Designing a minibinder for an archaeal nucleotidyl transferase domain

The site on this target, a polymerase nucleotidyl transferase domain-containing protein from Thermoproteaceae, poses a problem of mixed chemistry. Its N-terminal helix places nonpolar side chains among charged ones, so a binder must cover greasy surface while leaving charges paired or solvated. All structures and outcomes here are computed predictions, and none comes from an experiment.

Target: MDKWIEIAKAREGEIRARVKQYITERCPSADVVLFGSRARGDYHALSDWDLAIITPAGKYAVVHEEFGQAVYLPLSALNDILTSSMLILDIAHDGVLLCGKGDYWHILLKKVKEYVSEKGLIRTREGWYPAAAEQAL

Starting 77-residue binder: PSLREQVEAVGRRLDRAVANAPSEEALRRSNRRIRPRLNELIRQARREGEYELAEDLALVVKLTASNKWTKEAYAAQ

The binder meets the site mainly through helices 1 and 3. Residues belong to the binder unless labelled as the target's. Each round is compared with the working design, the best so far.

Round 1. E8F and D56L remove two acids. E8 hydrogen-bonds to the backbone of target M1, near like-charged target D2, while D56 lies against target I5 and pairs with target K9. The variant comes out behind in the prediction and has no reliable pose. Neither new side chain can keep those polar bonds, a plausible cost.

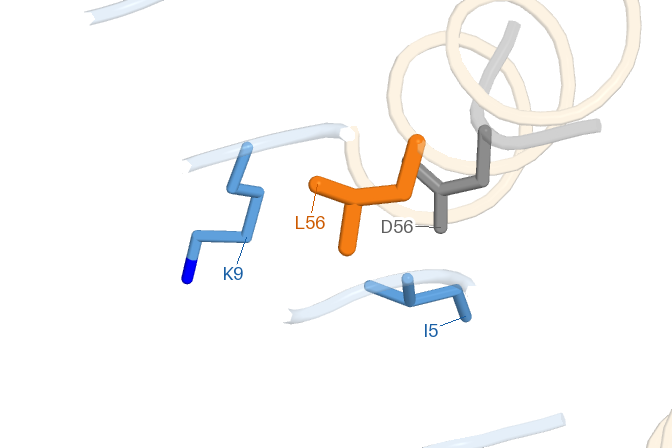
D56L beside target I5 and K9, with the old side chain gray, the new one orange and target residues blue. Dashes in these pictures mark polar contacts in a single prediction; the discussion ignores those that don't recur across predictions.

Round 2. D56Y again replaces the partner of target K9, and L59R changes a leucine resting on target K9, E12 and A45. The modelled interaction gets much weaker, and its geometry is uncertain. Trading an acid away while adding a base near that lysine may be unfavorable.

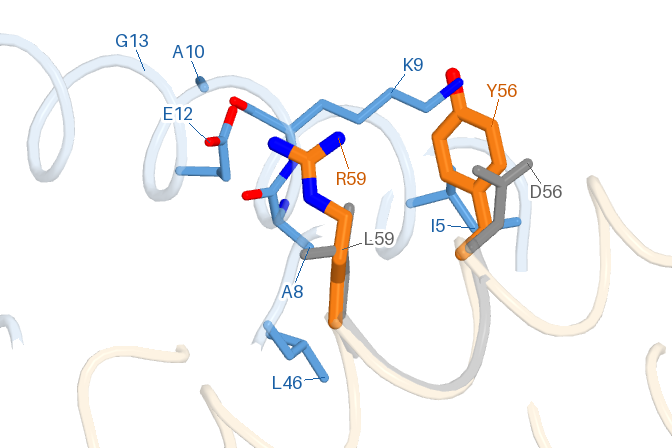
L59R and D56Y overlaid on the earlier pose, near target I5, K9, E12 and L46.

Round 3. D15N neutralizes a helix 1 aspartate that hydrogen-bonds to target W4. It scores far below the working design. No dependable pose emerges to explain so large an effect from so small a change.

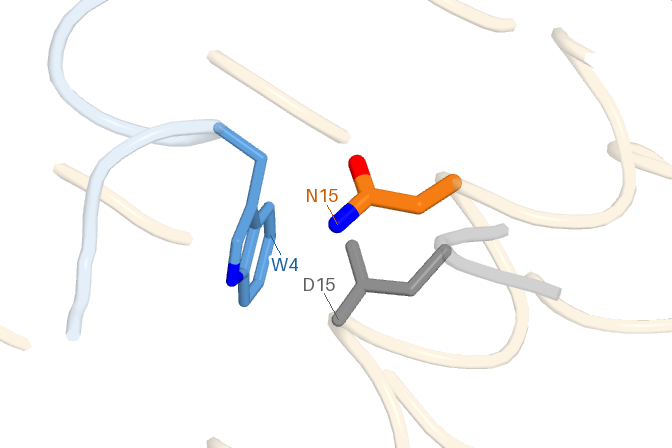
D15N beside target W4.

Round 4. L57K and V60I alter helix 3, where L57 touches target M1 and V60 sits against target M1, W4 and I5. The prediction puts the pair far behind, without a settled pose. Either charge or extra bulk could disturb this nonpolar patch.

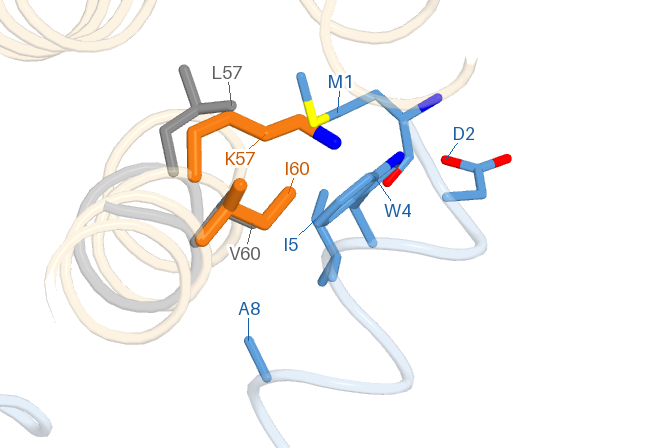
V60I and L57K overlaid on the earlier pose, near target M1, W4 and I5.

Round 5. L57R and L59A replace the leucines contacting target M1 and target K9, E12 and A45, respectively. The modelled interaction weakens, and the binder's placement is unclear. Lost nonpolar surface may contribute, but neither replacement can be singled out.

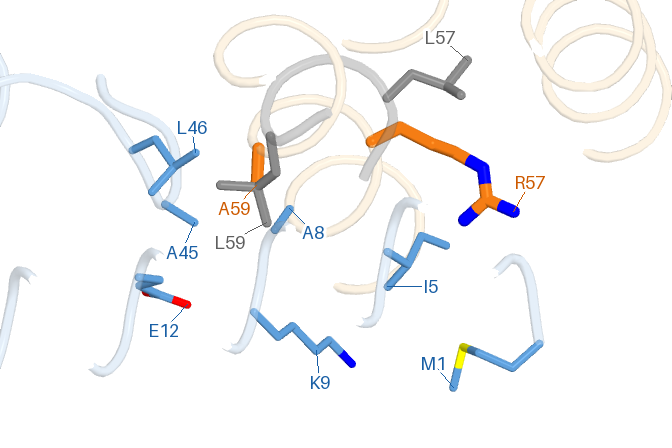
L59A and L57R near target M1, K9, E12 and A45.

Round 6. N31L changes a helix 2 residue with no consistent target contact. It comes out ahead in the prediction and becomes the working design. L31 also stays off the target, but G11 gains a backbone hydrogen bond to target W4, and D15 and E72 form salt bridges with target K3 and R11, respectively. Y74 leaves target W4 and Q77 leaves target K3. The effect appears indirect, perhaps through better packing of the binder's helices.

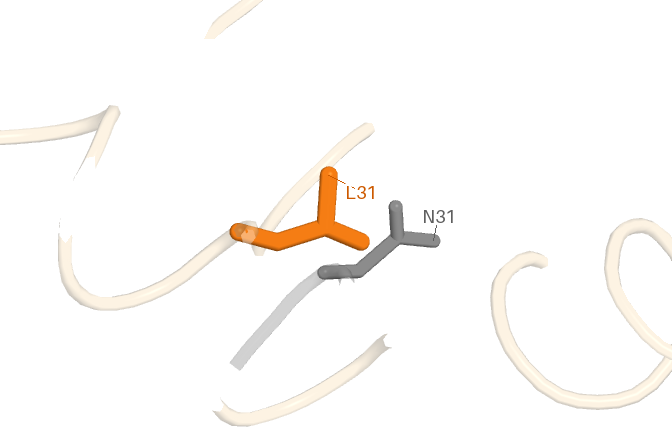
N31L, with no target residue close enough to draw.

Round 7. G11W enlarges the glycine whose backbone bonds to target W4, and S30A changes a helix 2 residue without a regular target contact. Together they score below the working design. W11 hydrogen-bonds to target D2 and touches target D2, W4 and I5, but the pose shifts, pulling V7 and E8 from target M1. The bulky ring probably displaces helix 1, though it is not tested alone.

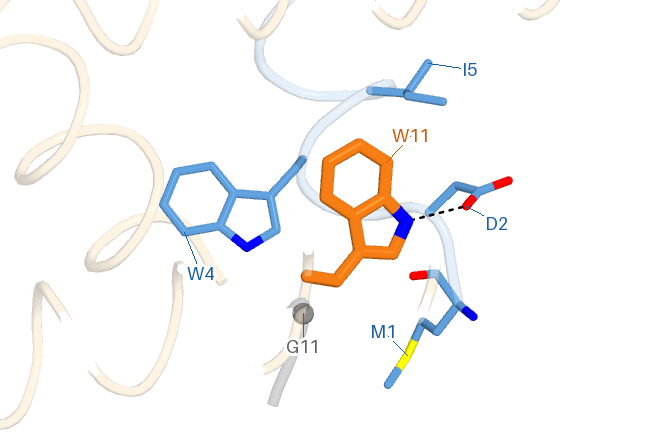
G11W among target M1, D2, W4 and I5.

Round 8. L57V shortens the leucine touching target M1. The prediction is essentially level, and the replacement is not kept. V57 makes no lasting target contact, and the E8 and G11 hydrogen bonds disappear, as does the proximity of K68 to like-charged target R11. The leucine's contact seems dispensable.

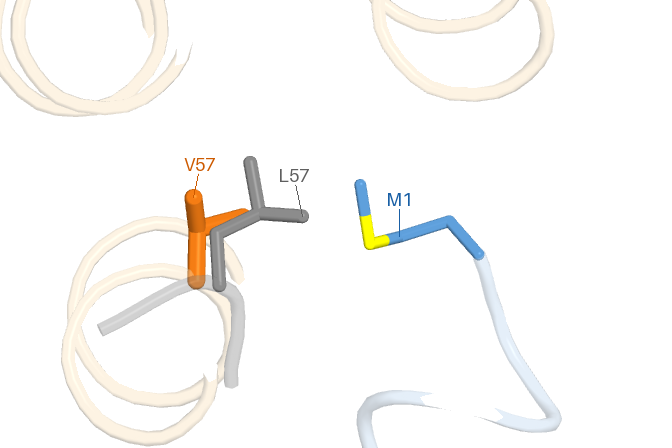
L57V near target M1.

Round 9. D15N returns, now with L57M. In this background D15 pairs with target K3 and hydrogen-bonds to target W4, while L57 touches target M1. The modelled interaction gets stronger, and both replacements join the working design. N15 hydrogen-bonds to target K3 and W4, M57 has no steady target contact, and L14 leaves target M1. The contrast with round 3 suggests that N15 depends on L31, M57 or both, but the contacts do not show why.

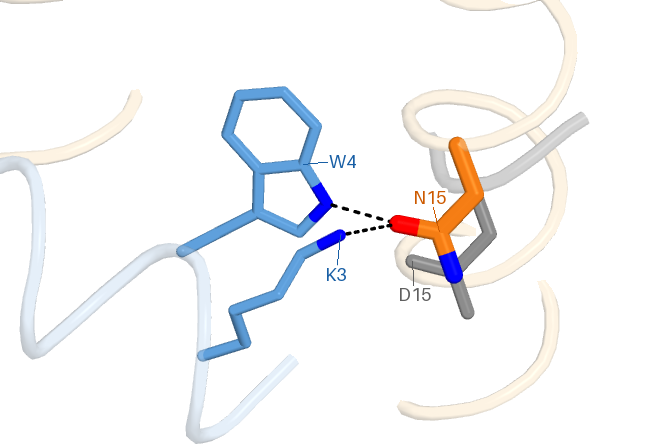
D15N beside target K3 and W4.

Round 10. W69M replaces a helix 4 tryptophan lying against target W4 and R11. This variant falls far behind in the prediction. M69 reaches only target W4, and although new contacts appear elsewhere, V10 loses target M1 and G11 loses its hydrogen bond. A broad aromatic ring probably spans the target's indole and arginine better than a flexible chain does.

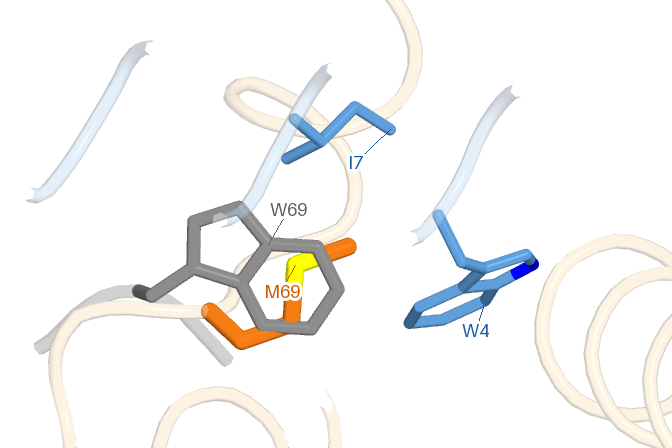
W69M near target W4 and I7, with the old binder overlaid on the new pose.

Round 11. G11L adds a side chain where the backbone bonds to target W4. The modelled interaction becomes much weaker. L11 packs against that tryptophan, but the hydrogen bond goes, and V7, V10 and V60 all lose target M1. As in round 7, bulk here seems to prevent the close approach that glycine allows.

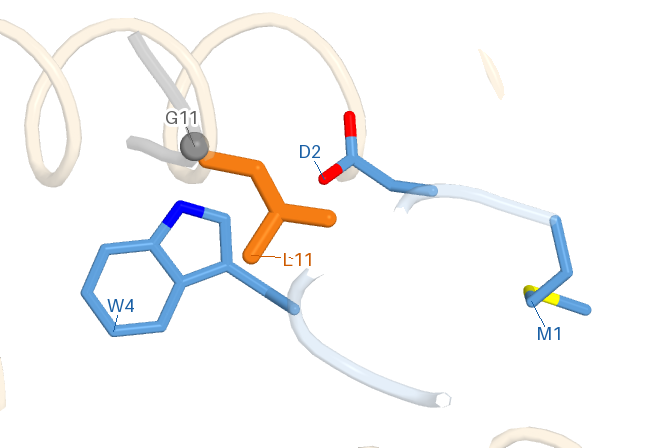
G11L near target M1, D2 and W4.

Round 12. L63A trims a helix 3 leucine covering target I7, A8 and R11. It scores far below the working design and yields no trustworthy pose. Alanine likely leaves a gap in the middle of the interface.

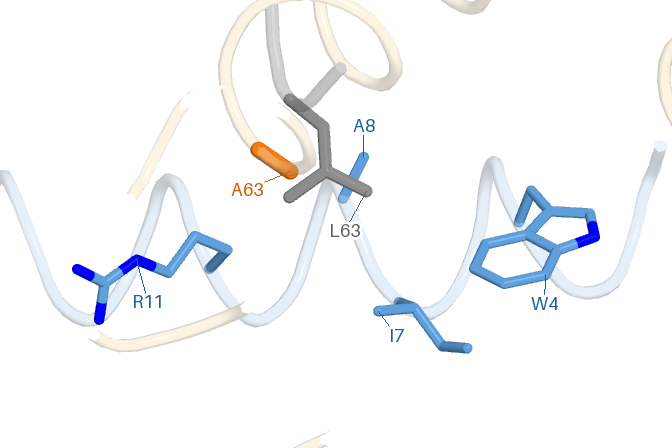
L63A near target W4, I7, A8 and R11.

Round 13. L59V shortens the residue touching target K9, E12 and L46. K62W replaces a lysine that pairs with target E12, touches target L46 and hydrogen-bonds to its backbone. The pair comes out far behind in the prediction. V59 contacts target A8 and E12, and W62 contacts target R11, E12, I15 and L46, while the lysine's polar bonds and the G11 hydrogen bond vanish. The added packing apparently cannot compensate, though either replacement may be responsible.

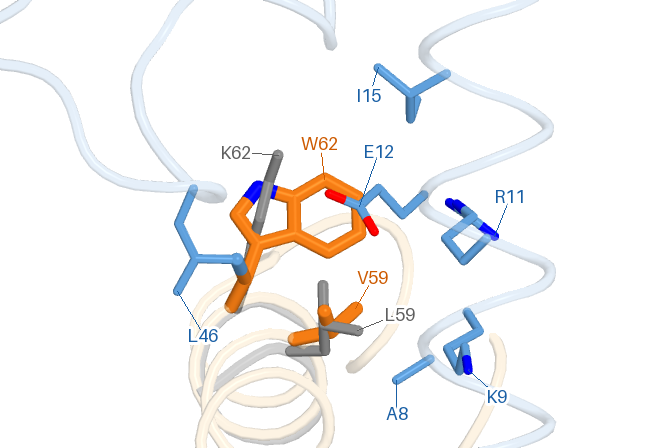
K62W and L59V among target A8, K9, R11, E12, I15 and L46.

Round 14. A58M extends an alanine that grazes target L46, and W69M again removes the ring against target W4 and R11. The modelled interaction weakens greatly. M58 finds no stable target contact, M69 keeps only target W4, and K62 loses its salt bridge. Given round 10, W69M alone could account for the decline.

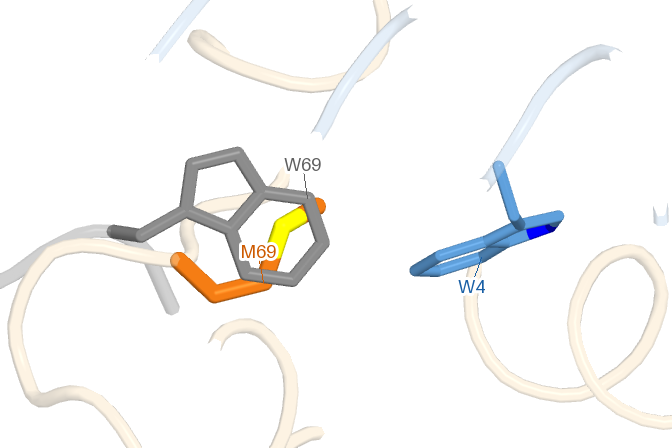
W69M beside target W4, with the old binder overlaid on the new pose.

Round 15. L59Y puts an aromatic ring in place of the leucine on target K9, E12 and L46. It scores above the working design and is carried forward. Y59 keeps those contacts and adds target A8, while L63 loses target I7. Tyrosine plausibly suits this mixed surface, covering the nonpolar stems of charged residues while offering a hydroxyl to water.

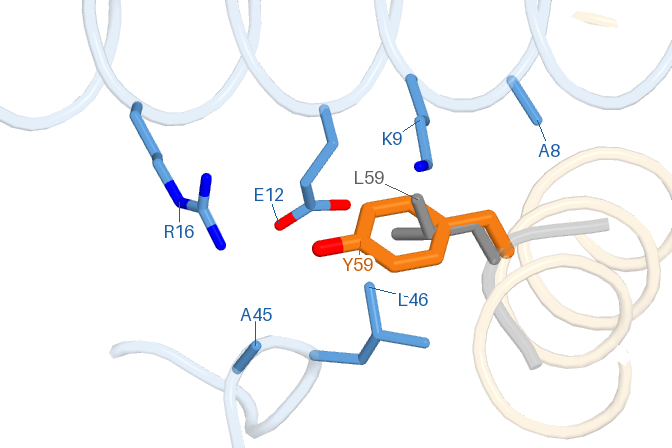
Y59 in place of L59, near target A8, K9, E12 and L46.

Round 16. R4M removes a helix 1 charge with no persistent target contact. The prediction places it far behind, with no secure pose. Direct contacts do not explain this, although the arginine may support the binder's fold or its long-range attraction to the target.

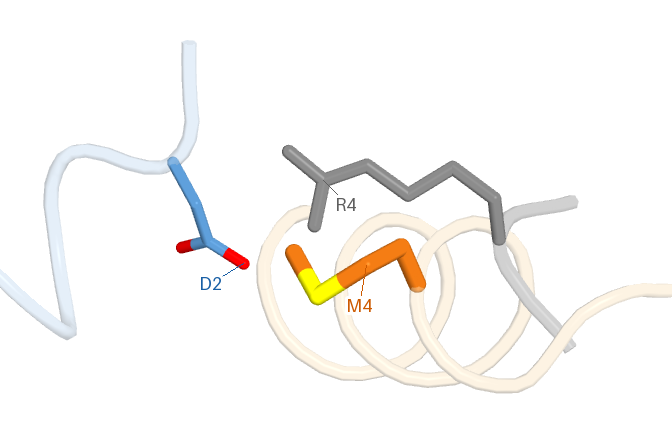
R4M near target D2.

The best design is that of round 15, carrying D15N, N31L, L57M and L59Y. It comes out far ahead of the start in the prediction, with a confidently modelled interface.

Final binder: PSLREQVEAVGRRLNRAVANAPSEEALRRSLRRIRPRLNELIRQARREGEYELAEDMAYVVKLTASNKWTKEAYAAQ

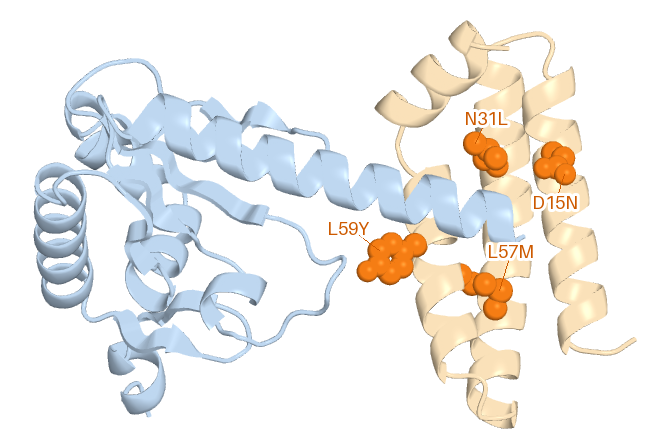
The final complex, with the target pale blue, the binder pale orange and side chains that differ from the start as orange spheres.

For this target, the predictions favor close nonpolar cover of the first helix. V7, V10 and V60 meet target M1, while L14, V18, V60 and W69 surround target W4. Glycine at 11 leaves room for that tryptophan, and N15 hydrogen-bonds to it, though asparagine succeeds only alongside L31 and M57. Larger side chains suit the neighboring surface: tyrosine at 59, leucine at 63 and tryptophan at 69.

The favored design also pairs the surrounding charges, with D56 on target K9, K62 on target E12 and E72 on target R11, although none of these is tested alone. Away from direct contact, the predictions prefer leucine at 31 and arginine at 4. They argue against bulk at 11, smaller side chains at 63 or 69 and, less certainly, positive charge at 57 or trading salt bridges for nonpolar surface.